# Nanobody mutations at a site on signal peptidase I

A tryptophan set in a loop marks this site on signal peptidase I from Actinomycetes. Beside it lies a stretch of strand and loop rich in charged side chains.

Target sequence: MSIAAGNAFEDGSPYRGWIVGNFIEPADNVRNSSDVEIKWGVHKAGEERAEWTTGETRTSIMFLISGHFVQKLPDREVELAKPGDYVMWGPGVLHAWQALEDSTMLTVRWGAS

Starting nanobody: QVQLQESGGGLVQPGGSLRLSCAASGFTVSGAQMSWVRQAPGEGREWVSSIFRDGGSIYYADSVKGRFTIARDNVKNTLYLLMDSLKSDDTAVYYCAKMGSIIGSRVSPTYWGQGTQVTVSS

The predicted pose of the binder on its target:
Amino acid sequence: MSIAAGNAFEDGSPYRGWIVGNFIEPADNVRNSSDVEIKWGVHKAGEERAEWTTGETRTSIMFLISGHFVQKLPDREVELAKPGDYVMWGPGVLHAWQALEDSTMLTVRWGAS
Amino acid sequence: QVQLQESGGGLVQPGGSLRLSCAASGFTVSGAQMSWVRQAPGEGREWVSSIFRDGGSIYYADSVKGRFTIARDNVKNTLYLLMDSLKSDDTAVYYCAKMGSIIGSRVSPTYWGQGTQVTVSS
Repeated sequence: MSIAAGNAFEDGSPYRGWIVGNFIEPADNVRNSSDVEIKWGVHKAGEERAEWTTGETRTSIMFLISGHFVQKLPDREVELAKPGDYVMWGPGVLHAWQALEDSTMLTVRWGAS
Repeated sequence: QVQLQESGGGLVQPGGSLRLSCAASGFTVSGAQMSWVRQAPGEGREWVSSIFRDGGSIYYADSVKGRFTIARDNVKNTLYLLMDSLKSDDTAVYYCAKMGSIIGSRVSPTYWGQGTQVTVSS
């Protein structure tokens, strides 16, 4: 209960890539948290979310683990091209994205109302 | 060097239409995220619409969706904003922008035009 170890892709699969969040069962799992959500995102080349996201109340950061990924924002385009490149955005910021290559991303978000 | 020149603003009655143009030089409009941003008197700048490099990623602010259309002409190297069903709330200076980008460690600044005044009079 105080320790979890595993593989992020495998452990996130039941939760659409999320490995930490308040939806993780059982509720006493150390991965169950109301403070932060963490996602291991695996995307094939060409995969995209073309529509603007709205309504997110948390601050988010997304790191490139591997691949090539584009975050589209109203005021800029951020191309994540080497491991460790990241983009961070606050609550309510519109964004869309596209994977230019097979990509693996680490997303952390926090600060929900 | 990057230059942007807006035109097509003017005085129009509510319900009317205008087409704004932004002539670009020093870069190709298809090679950048292009945007329209407006500023009403005493207000901050408000993003209106963007078209991304791929030409198919086109987005609008909720306040103009269904009334405004962004377009670009790669032959004339020109960005357009087609404004229909204009309201008094649309009164502002409209700026064309070549939006900045971040590619790896490379940071490009945003470049702005001089703006064109749109006035919707009651």

Everything said here about binding, structures and outcomes alike, is computed rather than measured. Residues are numbered sequentially along each chain, not by an antibody scheme. Every round mutates the binder, starting from the best design so far and being compared with it.

1. What follows from Q33→S in CDR1 with T110→N in CDR3? Result: The pair is predicted to bind better and is carried forward. Q33 hydrogen-bonds to the backbone of target L73, P74, R76 and E77, whereas S33 bonds only to E77. Binder M99 now meets target R76, and binder G100 gains a backbone hydrogen bond with target E77, so a smaller residue may let CDR3 settle closer. Position 110 stays peripheral, though neither mutation is tested alone.

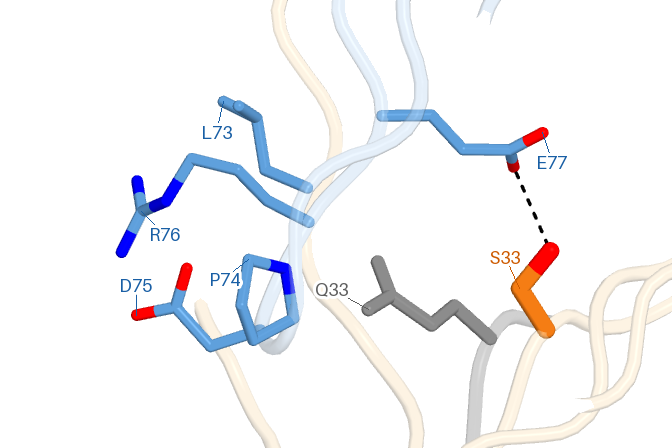
Q33→S beside target L73 through E77, with the old side chain gray, the new one orange and target residues blue. Dashes in these pictures mark polar contacts in a single prediction; the description keeps to bonds found in a majority of the models.

2. How do D54→V in CDR2 and G100→Q in CDR3 fare? Result: This variant is predicted to bind better, and both mutations are kept. Position 54 trades a salt bridge with target K72 for packing against V70, K72 and Q98, plus a hydrogen bond from its backbone to K72. Binder Q100 adds a hydrogen bond to target R76. Either change could supply the gain.

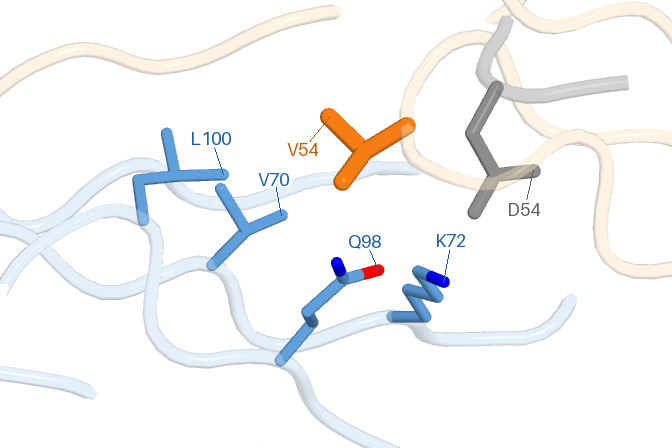
D54→V among target V70, K72, Q98 and L100.

3. What about R53→A in CDR2 with Q100→P? Result: The design is predicted to bind worse. Alanine gives up the salt bridges to target E77 and E79. Proline keeps the backbone bond with target E77 and rests against R76, but cannot hydrogen-bond through its side chain. Both polar losses plausibly contribute.

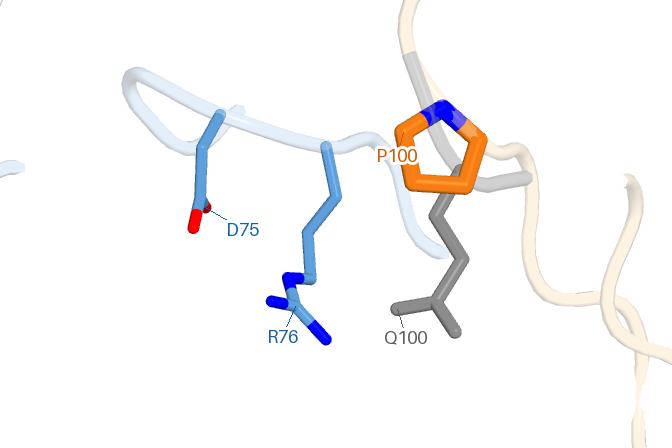
Q100→P near target D75 and R76.

4. What does G104→Q in CDR3 do? Result: With glutamine, the nanobody is predicted to bind worse. Glycine only grazes target E79 and D85, and glutamine adds equally faint contact with A81 and K82. These contacts do not explain the decline.

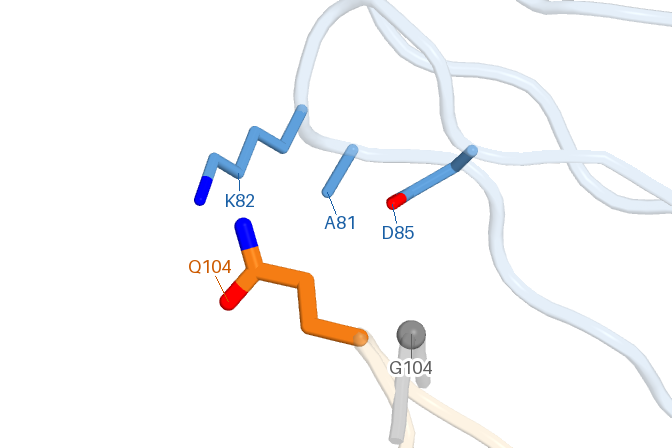
G104→Q near target A81, K82 and D85.

5. How does M99→V in CDR3 compare? Result: It is predicted to bind worse. Valine still lies against target D75 and R76, but binder W47 and Y59 lose their hydrogen bonds to the backbone of target P74 and A50, respectively. Although other contacts form, the short, branched side chain may shift how the binder sits.

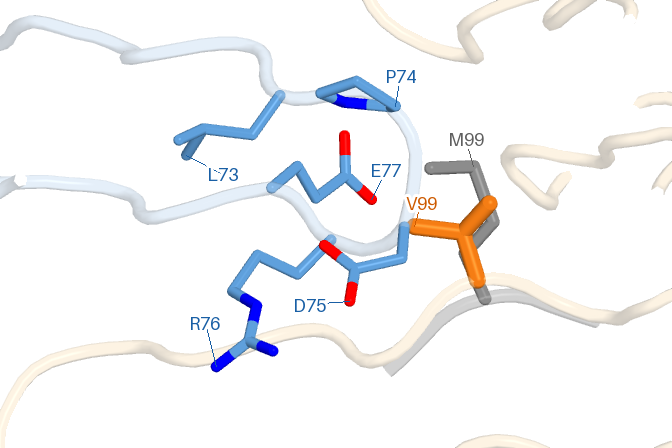
M99→V beside target L73 through E77.

6. What happens with G104→A? Result: The alanine variant is predicted to bind worse. Like glycine, it merely brushes target E79 and D85, while binder V54 loses touch with target V70. Since glutamine also falls short, this position may need glycine's backbone freedom.

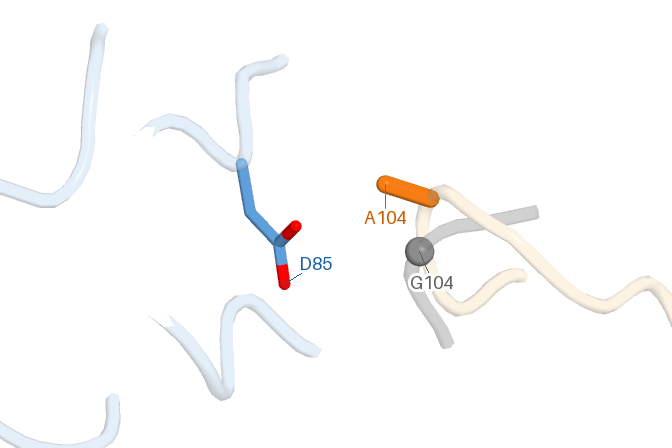
G104→A near target D85.

7. What comes of pairing V54→D with M99→W? Result: Together they give a design predicted to bind far worse. D54 regains the salt bridge with target K72 at the expense of valine's packing. W99 lies against target D75 and R76 and bonds to the D75 backbone, but binder Q100 loses its hydrogen bonds to target R76 and E77, and binder F52 leaves target W52. The bulky ring may displace its neighbours, although the two effects cannot be separated.

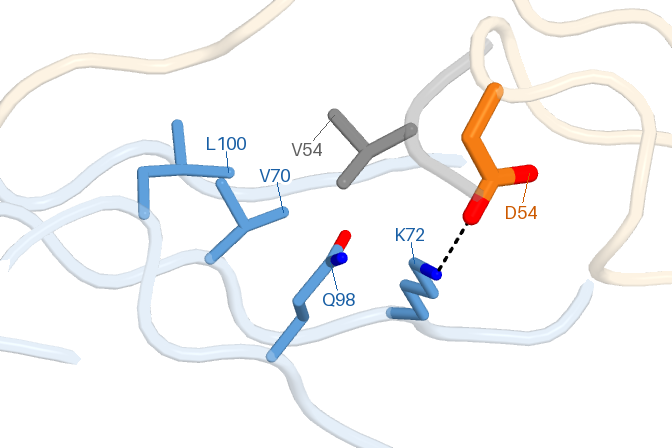
V54→D among target V70, K72, Q98 and L100.

8. How does the design respond to F52→E and R53→Y in CDR2? Result: It is predicted to bind far worse. No reliable placement emerges, so the new contacts are unknown. The mutations remove a ring that lies against target W52, K72 and E77, and a positive charge paired with target E77 and E79. Adding a glutamate near those acids could also cause repulsion.

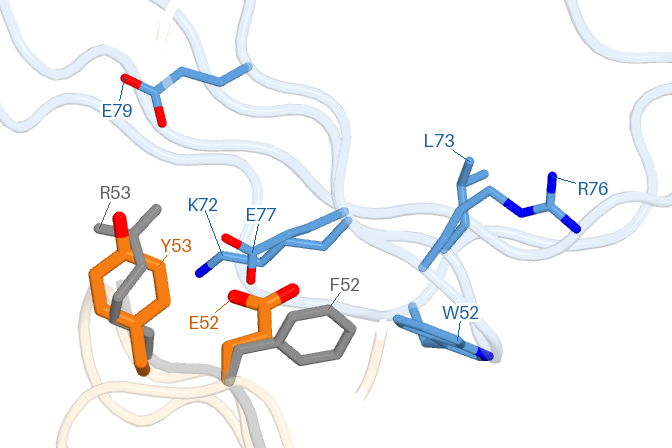
F52→E and R53→Y, laid onto the earlier design's pose, near target W52, K72, E77 and E79.

9. What is the effect of V54→I with Y59→L, both in CDR2? Result: This pair is predicted to bind worse. I54 reaches target L100 but stops packing against K72 and Q98. L59 touches target E51 and W52, yet lacks tyrosine's contact with A96 and its hydrogen bond to the A50 backbone. Shape and polar groups may therefore matter beyond simple hydrophobicity.

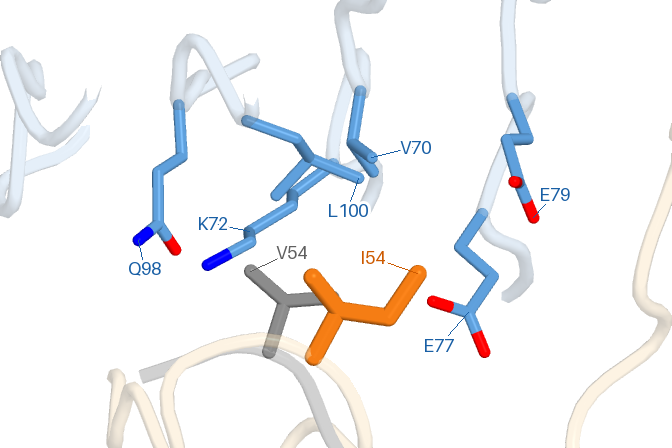
V54→I with target V70, K72, Q98 and L100 nearby.

10. Where do S33→Y and the CDR2 mutation S57→Y lead? Result: The variant is predicted to bind far worse. The serines hydrogen-bond to target E77 and K72, respectively, and with tyrosines the nanobody cannot be placed with confidence. Crowding by either ring is a plausible cause.

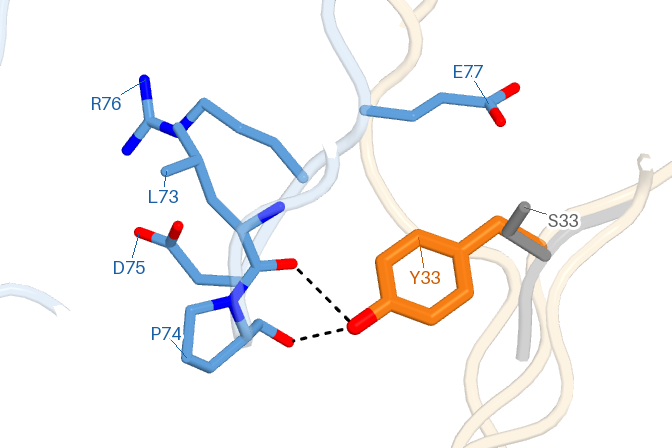
S33→Y beside target L73 through E77.

11. What does R53→G do on its own? Result: The nanobody is predicted to bind worse. The salt bridges to target E77 and E79 vanish, and neighbouring binder V54 loses its hold on target V70 and K72. Arginine seems both to match the acidic strand and to steady CDR2.

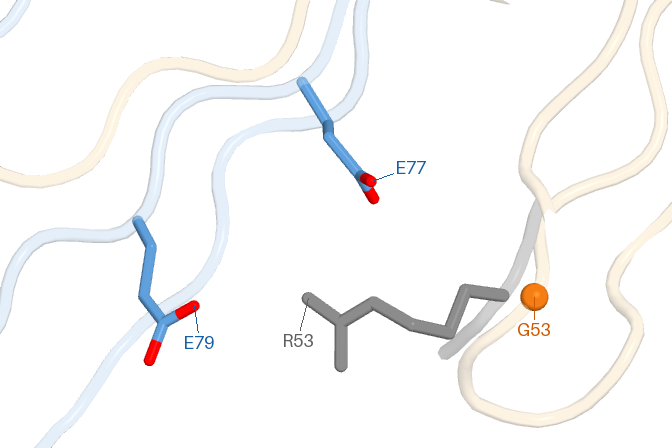
R53→G near target E77 and E79.

12. How does S33→L fare? Result: With leucine, the design is predicted to bind far worse. Packing against target R76 replaces the hydrogen bond to E77. Binder M99 loses contact with target R76, and binder W47 no longer bonds to the backbone of target P74. This suggests a tight, polar spot that is ill suited to a larger hydrophobic group.

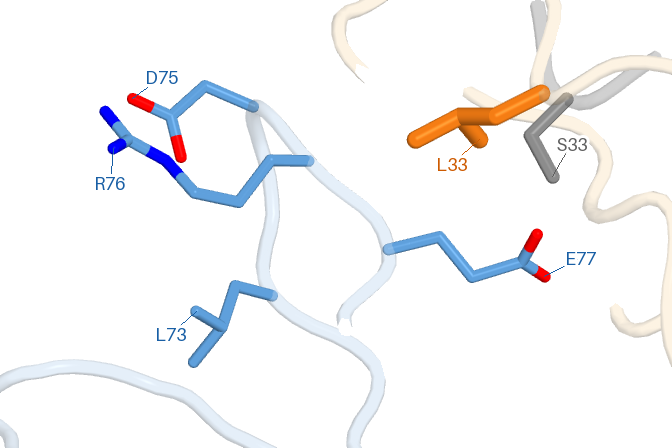
S33→L beside target L73, D75, R76 and E77.

13. What changes with R53→K? Result: Lysine is predicted to bind about as well, and arginine stays. K53 keeps the salt bridge to target E77 but not to E79. Set against the glycine variant, this suggests that a positive charge reaching target E77 does most of the work.

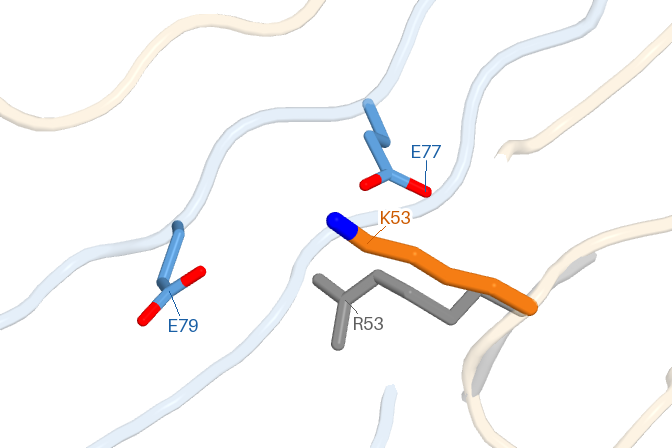
R53→K near target E77 and E79.

14. What about M99→E together with Q100→E? Result: The combination is predicted to bind worse. E100 forms a salt bridge with target R76, and E99 still lies against target D75 and R76. Holding a carboxylate next to that aspartate may cost more than the new bridge returns, though neither mutation is isolated.

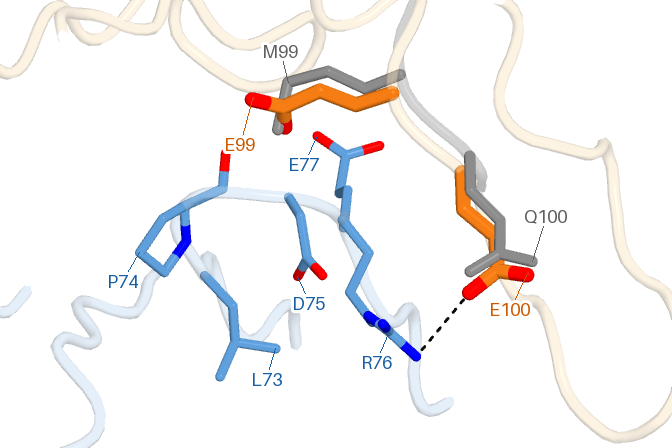
M99→E and Q100→E beside target L73 through E77.

15. How does V54→S compare? Result: The serine variant is predicted to bind worse. Valine sits against target V70, K72 and Q98, whereas serine only skims K72, Q98 and L100. This patch appears to reward a nonpolar group able to cover it, including the hydrocarbon stem of the lysine.

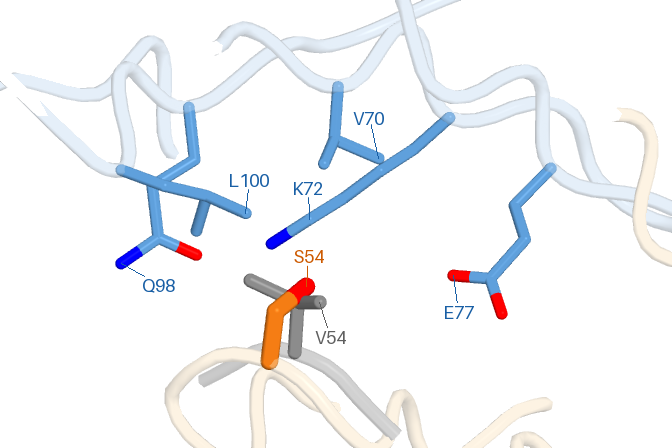
V54→S among target V70, K72, Q98 and L100.

16. What follows from M99→K? Result: This design is predicted to bind far worse. Lysine keeps the packing against target D75 and R76 and adds hydrogen bonds to the backbone of L73 and P74, while binder W47 loses its own bond to target P74. Burying a positive charge near target R76 may outweigh the added bonds.

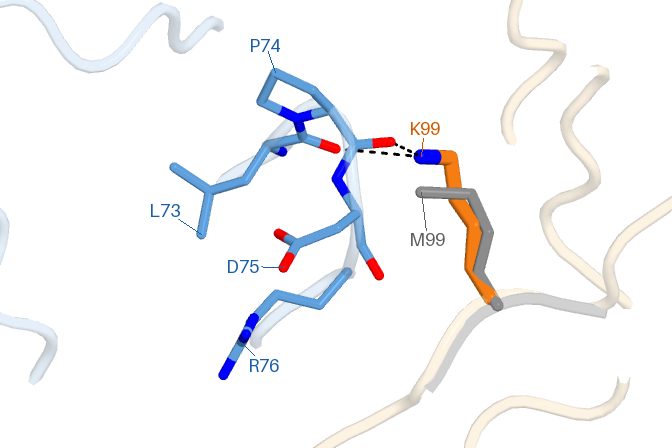
M99→K beside target L73, P74, D75 and R76.

17. What does S35→L in CDR1 do? Result: The nanobody is predicted to bind better, and the mutation is kept. Serine hardly reaches target P74, whereas leucine rests against D75. Binder Q100 also gains packing against target R76, although binder V54 loses target V70. Leucine probably fills spare room beside the target loop.

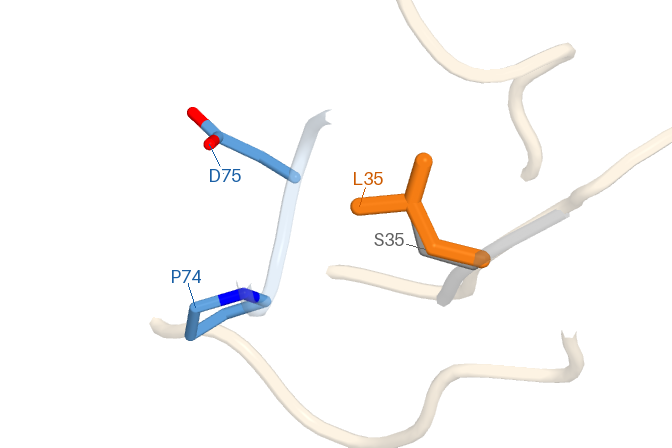
S35→L near target P74 and D75.

The best design overall carries Q33→S, S35→L, D54→V, G100→Q and T110→N. It is predicted to bind far better than the start, with moderate confidence in the modelled interface.

Final nanobody: QVQLQESGGGLVQPGGSLRLSCAASGFTVSGASMLWVRQAPGEGREWVSSIFRVGGSIYYADSVKGRFTIARDNVKNTLYLLMDSLKSDDTAVYYCAKMQSIIGSRVSPNYWGQGTQVTVSS

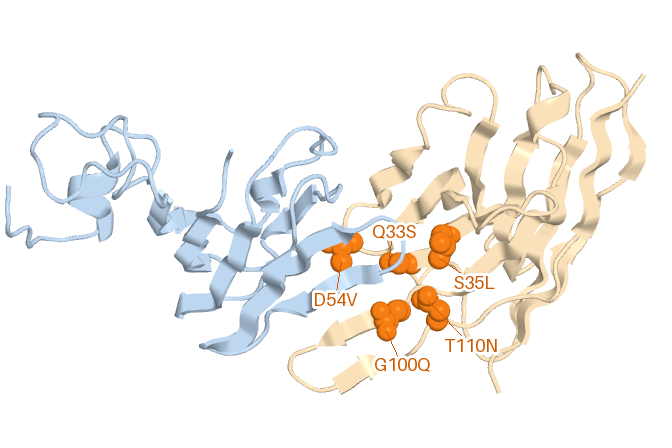
The whole final complex, with the target pale blue, the binder pale orange and side chains that differ from the start as orange spheres.

What does this target want from a binder? Along its acidic strand, the predictions favor arginine or lysine at binder position 53 and a small polar serine at 33, both engaging target E77. Binder I102 pairs its backbone with target E77 and E79, and binder I103 lies against the latter, though neither isoleucine is varied.

Beside target D75 and R76, they favor uncharged binder side chains: leucine at 35, flexible methionine at 99 and, on evidence from paired mutations only, glutamine at 100. Target K72 is best met by a compact hydrophobic valine at binder position 54, with a hydrogen bond from binder S57. The target's W52 is covered by the binder's aromatic F52, Y59 and framework W47, whose separate contributions are untested.

The predictions disfavor bulk at binder position 33, loss of the positive charge at 53, serine at 54, valine or a charged residue at 99, and replacement of glycine at 104. A new salt bridge or hydrogen bond is not enough to improve predicted binding if the surrounding fit suffers.